Scientist: The target is a bacterial response regulator, with this sequence: RMMDDSFNYSDQPLVLVVDDVPDNLELMSELLLDSYRVKVASTGINALRIAASDTPPDLILLDVMMPGMDGYEVCRALKQNPRTENIPVIFLT

The starting binder has this sequence: MIEKKFELKNPKYGNWEVELKAKELNEEFVEVELKAKNEEGEEYSFTFKEPKEYSEKDLKDNEEAATKKAQAILDLLLKR

The predicted pose of the binder on its target:
């Protein structure tokens, strides 16, 4: 069934998956899509932009080992910004 | 050490008792372990590392964040 009053896809939490490896993004998206809305980011900079957007994620799955801005640096930036500081982060190690 | 226990209702997988523990690995990092047990007594666990101060913020100071983390971990564990 498509959307109706008993189930609404807009009620699913939004997860942002952050990983610089395309295969990892694809795998995580496949695992999550039946329970979550999913956005992906391949860089820390884009992750921060999406997290601070008008449609912020409810949760971030965040790879640690990324070139440039690594996962810990992304998390630090998220927690220092009042718009994003309360979004929970799970690190992928 | 941070420890939280709570009940979690998962839309797809039912009701769970969840325990999140964060134990120190060193001055900067903790290891977070989630243990979840459903009404049938099936038990699952998942472990990951994170910075200590962020674990305190998410697990100790923000119950909604801890619940969201547990929900996502459960969904990943059970999805396969």
């Amino acid at each position: 069934r498509m959307m109706d009053d008993s189930f609404n896809y807009s009620d699913q939490p939004l997860v942002l998956v952050v990983d610089d490896v395309p295969d990892n993004l694809e795998l995580m998206s496949e695992l999550l899509l039946d329970s979550y809305r999913v956005k992906v980011a391949s860089t820390g900079i884009n992750a921060l932009r999406i997290a601070a957007s008008d449609t912020p994620p409810d949760l971030i799955l965040l790879d640690v080992m990324m070139p440039g801005m690594d996962g810990y640096e992304v998390c630090r930036a998220l927690k220092q910004n009042p718009r994003t500081e309360n979004i929970p982060v799970i690190f992928l190690t | 050490m941070i420890e939280k226990k709570f009940e979690l209702k998962n839309p797809k997988y039912g009701n769970w008792e969840v325990e999140l523990k964060a134990k120190e690995l060193n001055e900067e990092f903790v290891e977070v372990e989630l243990k979840a047990k459903n009404e049938e007594g099936e038990e699952y666990s998942f472990t990951f590392k994170e910075p200590k101060e962020y674990s305190e913020k998410d697990l100790k100071d923000n119950e909604e964040a801890a619940t969201k983390k547990a929900q996502a971990i459960l969904d990943l564990l059970l999805k396969r």

Colleague: The structures and binding outcomes all come from prediction, not measurement.

Scientist: Do Y54F, A72V and R80Q make the binder bind better?

Colleague: Yes, predicted binding rises sharply, and this variant becomes the baseline. In the binder's first helix, Phe54 keeps the tyrosine's contacts with target Cys75, Arg76 and Lys79 and adds Phe91. In the second helix, Val72 extends the alanine's packing from target Leu59 to Tyr36, Leu61 and Ile90. The terminal residue 80 has no steady contact either way. Fuller hydrophobic packing probably explains the gain, though no replacement can take sole credit.

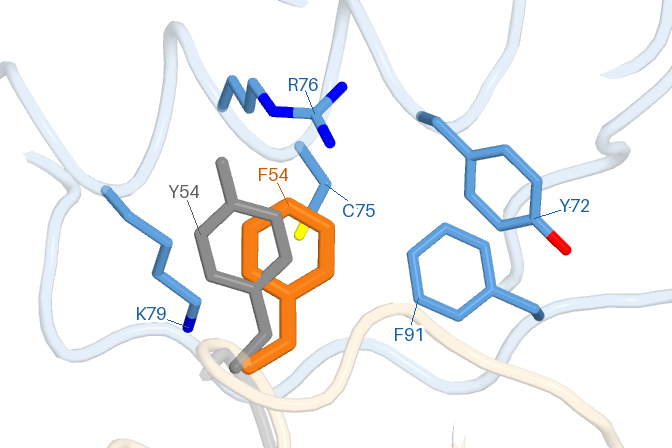
Y54F beside target Cys75, Arg76, Lys79 and Phe91, with the old side chain gray, the new one orange and target residues blue. Each close-up shows one of several predicted models, with close polar atoms joined by dashes; a bond that most other predictions lack is treated as absent in the text.

Scientist: What does D75V do to affinity?

Colleague: It reduces predicted affinity. Binder Asp75, in the second helix, both rests against target Tyr36 and hydrogen-bonds to it. Valine keeps the packing but cannot form that bond, and binder Leu76 loses target Met28. This spot seems to want a polar partner for the tyrosine.

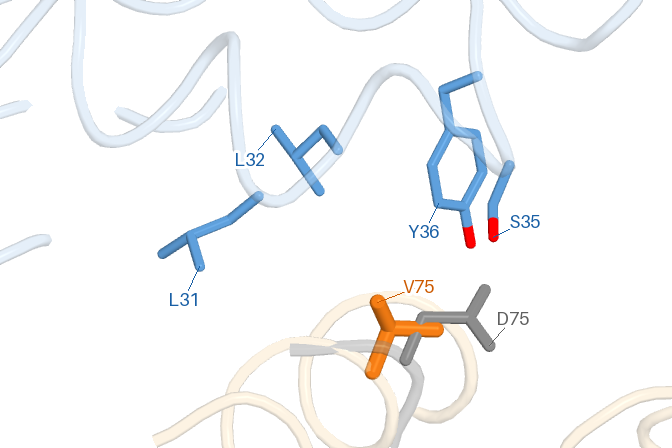
D75V with target Leu31, Leu32, Ser35 and Tyr36.

Scientist: Say what A65N does to the interaction.

Colleague: Nothing notable in the prediction, so the baseline stays. Early in the binder's second helix, asparagine lies against target Pro88 as alanine does and adds a hydrogen bond to the target's Asn86 backbone. Binder Lys69 loses target Leu59, however, which may offset that bond.

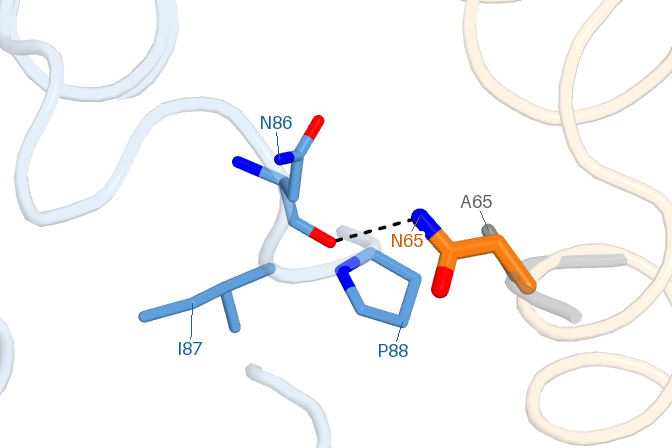
A65N with target Asn86, Ile87 and Pro88.

Scientist: Do A65P and V72S improve binding?

Colleague: No, predicted binding is far worse, and the binder finds no reliable placement. Proline could strain the second helix where alanine meets target Pro88. Serine puts a small polar group where valine fits among target Tyr36, Leu59, Leu61 and Ile90. Either could be responsible.

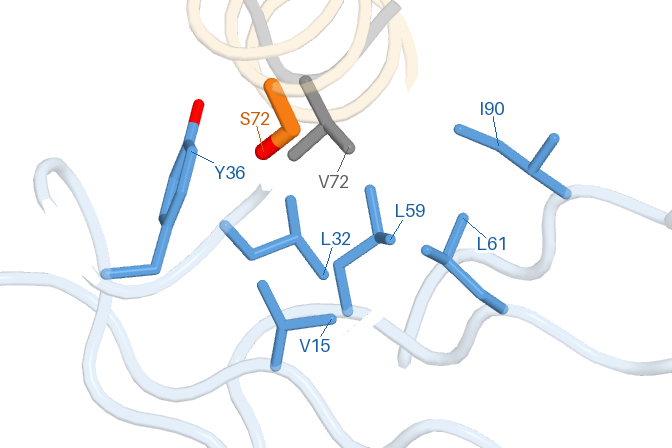
V72S, with the variant laid onto the earlier design's pose, among target Tyr36, Leu59, Leu61 and Ile90.

Scientist: How does F48Y affect affinity?

Colleague: It raises predicted affinity, giving a new baseline. On the binder's fourth strand, tyrosine lies against target Ile90 and Phe91 just as phenylalanine does. The added hydroxyl finds no steady partner, and binder Pro51 loses target Phe91, so the contacts leave this gain unexplained.

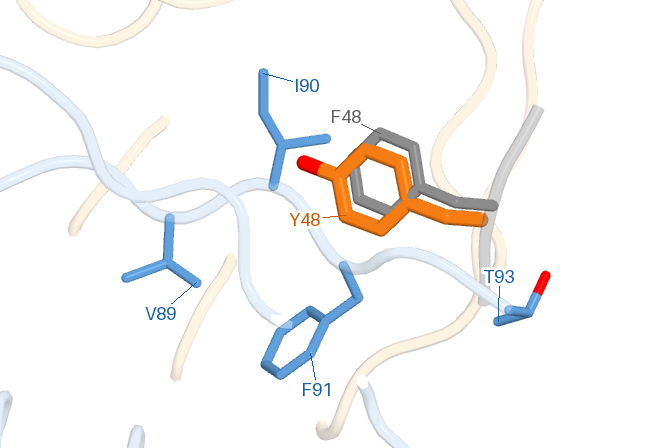
F48Y with target Val89, Ile90, Phe91 and Thr93.

Scientist: What happens to the interaction with K49L and Q80N?

Colleague: It is predicted to loosen greatly. On the fourth strand, the backbone of binder Lys49 hydrogen-bonds to target Tyr72. Leucine loses that bond and leans on target Thr93 instead. Binder Tyr48 and Glu50 also lose target Phe91, and binder Pro51 loses Tyr72. Residue 80 still has no steady contact, so a disturbed strand is the likelier cause, though unproven.

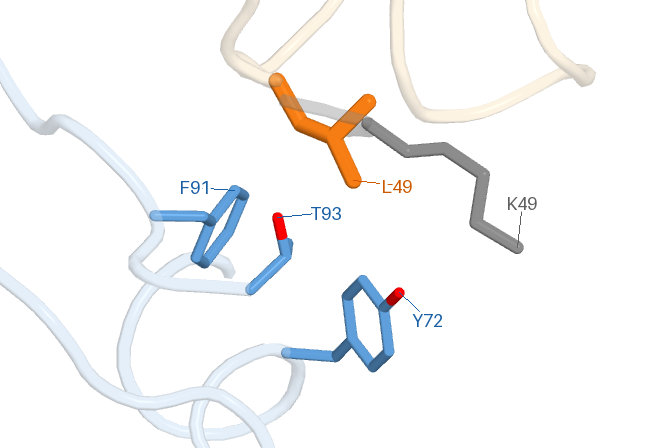
K49L with target Tyr72, Phe91 and Thr93.

Scientist: Does N62R help the binder bind?

Colleague: No, it is predicted to bind worse. In the loop between the binder's helices, Asn62 only grazes target Asn86. Arginine packs against that residue but brings its positive charge near target Lys79. Binder Pro51 regains target Phe91, yet Tyr48 loses its packing and Lys49 its backbone bond. Repulsion may be unsettling the fit.

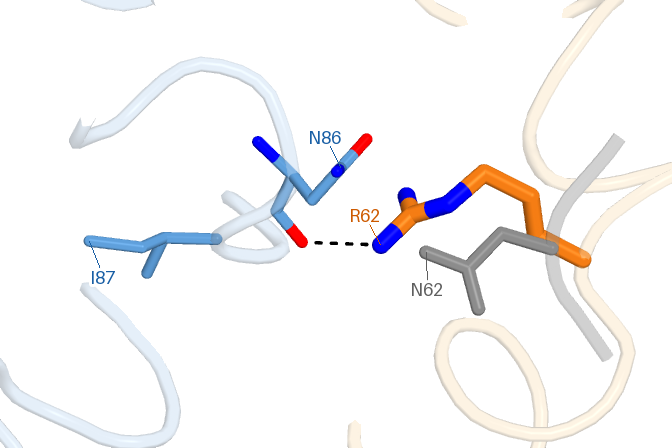
N62R with target Asn86 and Ile87.

Scientist: What do K57V, D58S and K79R do to affinity?

Colleague: They lower predicted affinity. In the binder's first helix, Lys57 forms a salt bridge with target Glu85. Its neighbor Asp58 forms one with target Lys79, touches Pro88 and bonds to the Val89 backbone. Valine and serine keep none of this, and binder Tyr48 and Lys49 lose their contacts too. Near the binder's end, Arg79 adds a bond to the target's Leu31 backbone. The lost charge pairs plausibly outweigh it.

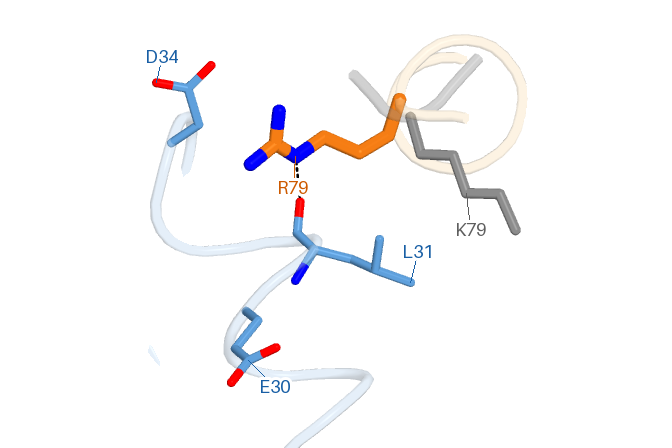
K79R with target Glu30, Leu31 and Asp34.

Scientist: Say what E53D, K69Q and I73L do to the interaction.

Colleague: They loosen it in the model. Asp53, in the binder's first helix, keeps the salt bridge to target Arg76. In the second helix, Gln69 matches lysine's packing on target Leu59, Pro88 and Ile90 and its bond to the Val89 backbone, while Leu73 still meets target Ile90. With the same partners throughout, the contacts don't account for the drop.

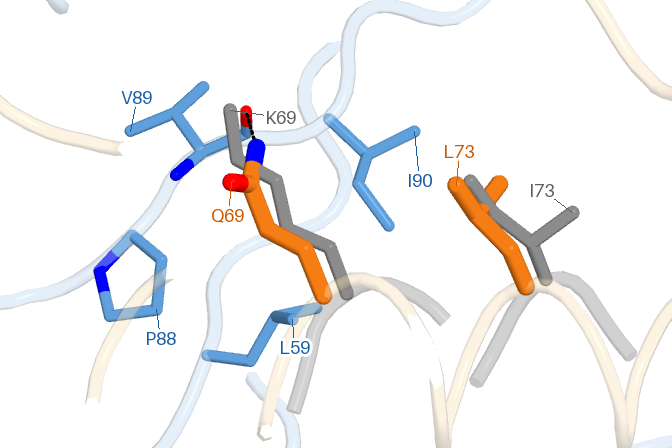
K69Q and I73L with target Leu59, Pro88, Val89 and Ile90.

Scientist: Is binding better with F54H and D58Q?

Colleague: No, it is predicted to be far worse. In the first helix, the more polar histidine gives up phenylalanine's packing on target Cys75, Arg76, Lys79 and Phe91 for a bond to the Glu85 backbone. Neutral glutamine loses the salt bridge to target Lys79 and the bond to Val89, only brushing Asn86 and Pro88. The binder shifts, and its new contacts with target Arg76 and Phe91 apparently fail to compensate.

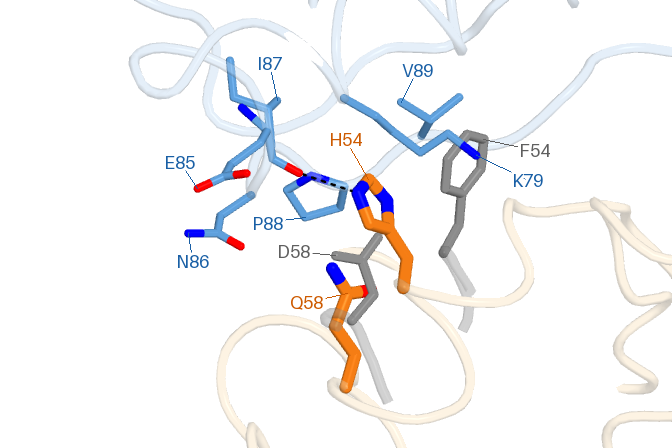
F54H and D58Q, with the old binder laid onto the new pose, near target Lys79, Glu85, Asn86, Pro88 and Val89.

Scientist: What do A65G and L76M do to affinity?

Colleague: They raise predicted affinity, and both join the baseline. Each reduces the second helix's packing: glycine hardly reaches target Pro88, and methionine keeps target Leu61 but drops leucine's contacts with Leu31 and Leu32. However, binder Asn62 gains a hydrogen bond to the target's Asn86 backbone. Glycine may let that loop settle closer, but the two effects can't be separated.

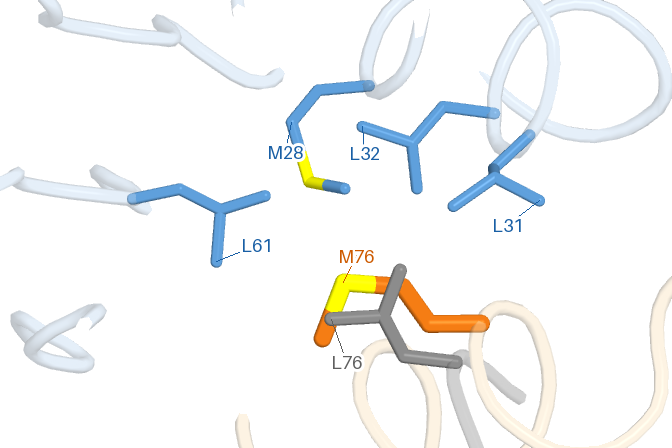
L76M with target Met28, Leu31, Leu32 and Leu61.

Scientist: Say what K69N does to the interaction.

Colleague: The modelled interaction loosens greatly. From the second helix, binder Lys69 lays its long side chain across target Leu59, Pro88 and Ile90 and bonds to the Val89 backbone. Asparagine keeps only Ile90, probably because it is too short. The binder shifts much as it does with F54H and D58Q, losing the fourth strand's original contacts with target Tyr72 and Phe91.

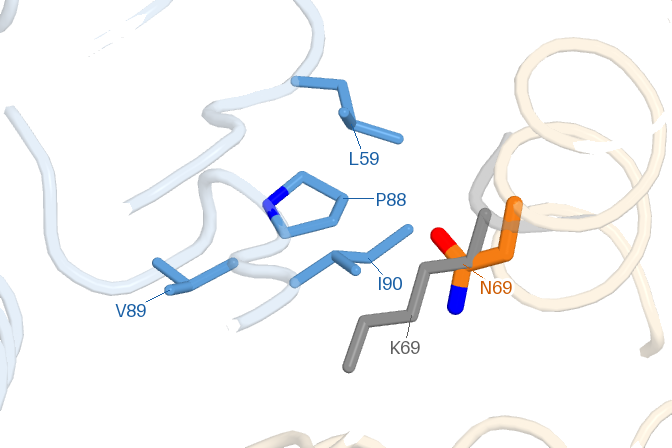
K69N with target Leu59, Pro88, Val89 and Ile90.

Scientist: Does K69D make it bind better?

Colleague: No, predicted binding falls steeply, and no dependable pose emerges. Aspartate is about as short as asparagine and would put a negative charge against the target's hydrophobic Leu59, Pro88 and Ile90. Unlike lysine or glutamine, it also cannot donate a side-chain hydrogen bond to the target backbone.

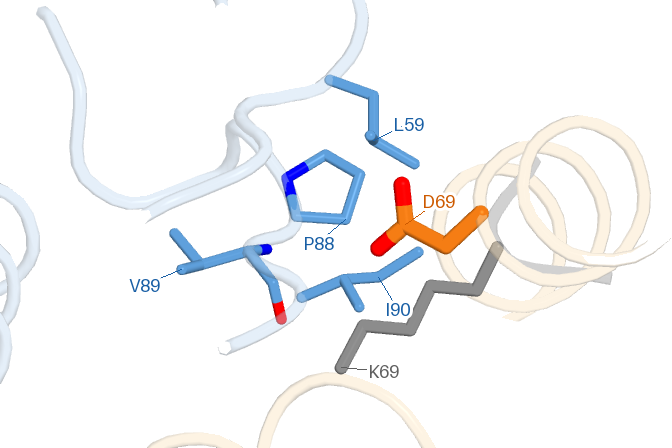
K69D, with the variant laid onto the earlier design's pose, near target Leu59, Pro88, Val89 and Ile90.

Scientist: How do F29E, K69T and D75E affect affinity?

Colleague: Predicted affinity goes down. On the binder's third strand, glutamate loses phenylalanine's contact with target Tyr72. Thr69, another short residue, keeps only target Ile90. Glu75 still rests on target Tyr36 but bonds to Ser35 instead, and the backbones of binder Gln71 and Val72 lose their bonds to Tyr36. Any of these replacements could contribute.

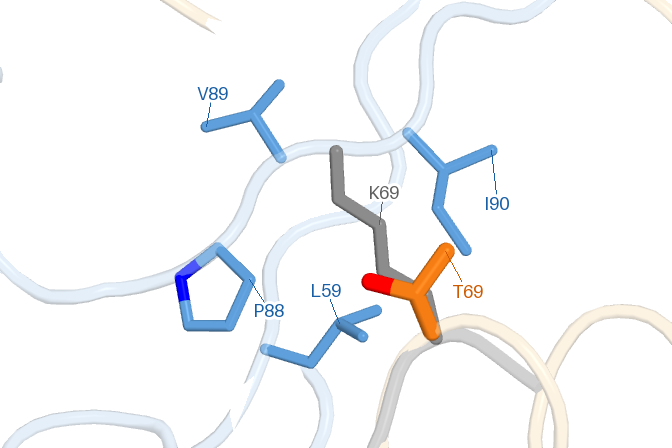
K69T with target Leu59, Pro88, Val89 and Ile90.

Scientist: What happens to the interaction with K68Y?

Colleague: It is predicted to loosen. Binder Lys68, in the second helix, touches target Pro88 and forms a salt bridge with target Asp58. Tyrosine lies against target Pro13 and Asp58, leaving Pro88 and offering no charge. The ring seems a poor trade beside this acidic residue.

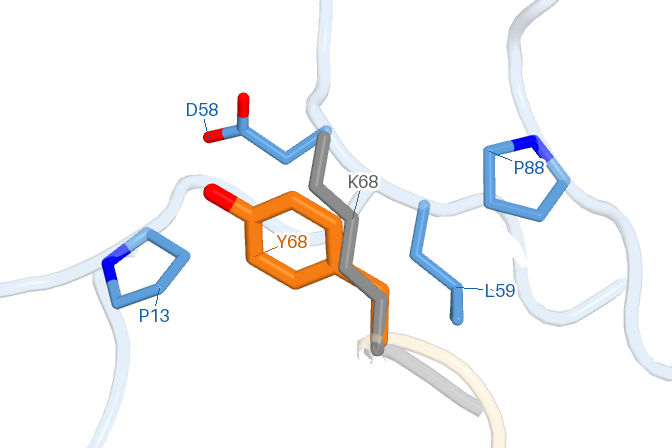
K68Y with target Pro13, Asp58, Leu59 and Pro88.

Scientist: Does K49S improve binding?

Colleague: No, predicted binding stays about the same, and the baseline keeps lysine. Serine preserves the fourth strand's backbone bond to target Tyr72, which the leucine variant loses. That suggests the strand's placement matters more here than lysine's charge.

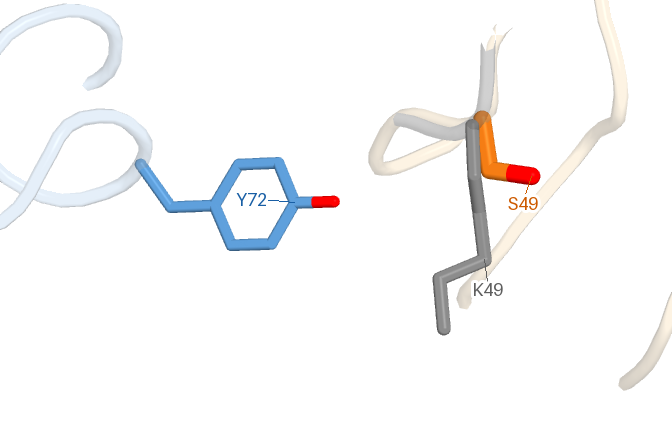
K49S with target Tyr72.

Scientist: What does K79N do to affinity?

Colleague: It raises predicted affinity, so it is carried forward. In the binder's closing loop, asparagine still touches target Leu31 and trades lysine's salt bridge with target Asp34 for a hydrogen bond to the Leu31 backbone. Binder Lys68 also loses target Asp58, and Lys69 loses target Leu59. The new bond may help, but Arg79 forms one too in a variant that fares worse, so the explanation is uncertain.

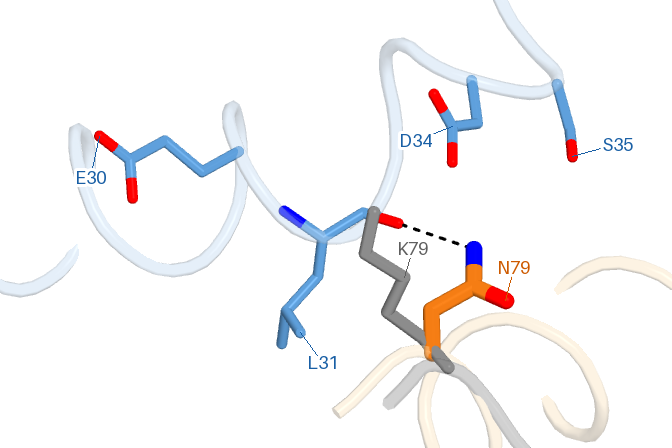
K79N with target Glu30, Leu31, Asp34 and Ser35.

Scientist: Which design comes out best overall?

Colleague: That last variant, which is predicted to bind far better than the start. It carries F48Y, Y54F, A65G, A72V, L76M, K79N and R80Q.

Its sequence is: MIEKKFELKNPKYGNWEVELKAKELNEEFVEVELKAKNEEGEEYSFTYKEPKEFSEKDLKDNEEGATKKAQVILDMLLNQ

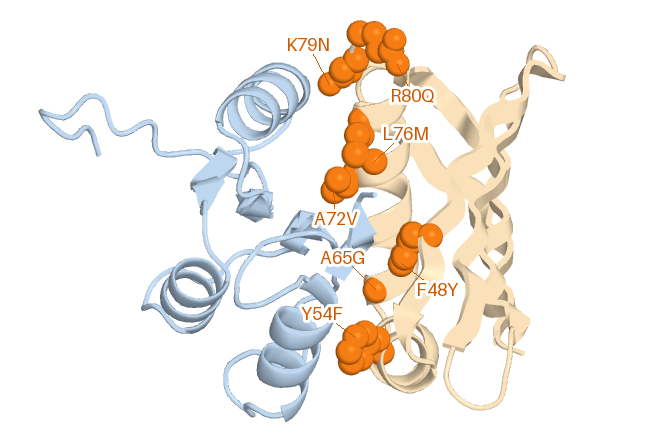
The final complex, with the target pale blue, the binder pale orange and side chains that differ from the start as orange spheres.

Scientist: So what does this target want from a binder?

Colleague: The predictions favor hydrophobic cover for the target's strands, with polar contacts around it. The best design puts Val72 against target Tyr36, Leu59, Leu61 and Ile90, and Phe54 against target Cys75, Arg76, Lys79 and Phe91. Binder position 69 appears to need a long side chain, preferably lysine, that crosses target Pro88 and Ile90 and bonds to the Val89 backbone. The fourth strand does best with tyrosine at 48 and its backbone bond from 49 to target Tyr72 intact.

Around that core, the predictions favor binder Asp75 bonding to target Tyr36, Asn79 at target Leu31, and lysine over tyrosine at 68. Binder Lys57 and Asp58 pair with target Glu85 and Lys79, and Gly65 and Met76 help as a pair, though none of these is changed that way alone or tested in isolation.

The predictions argue against short residues at binder position 69, valine at 75 and arginine at 62 near target Lys79. Polar replacements at 54 or 72 and leucine at 49 also look risky, though they appear only alongside other changes.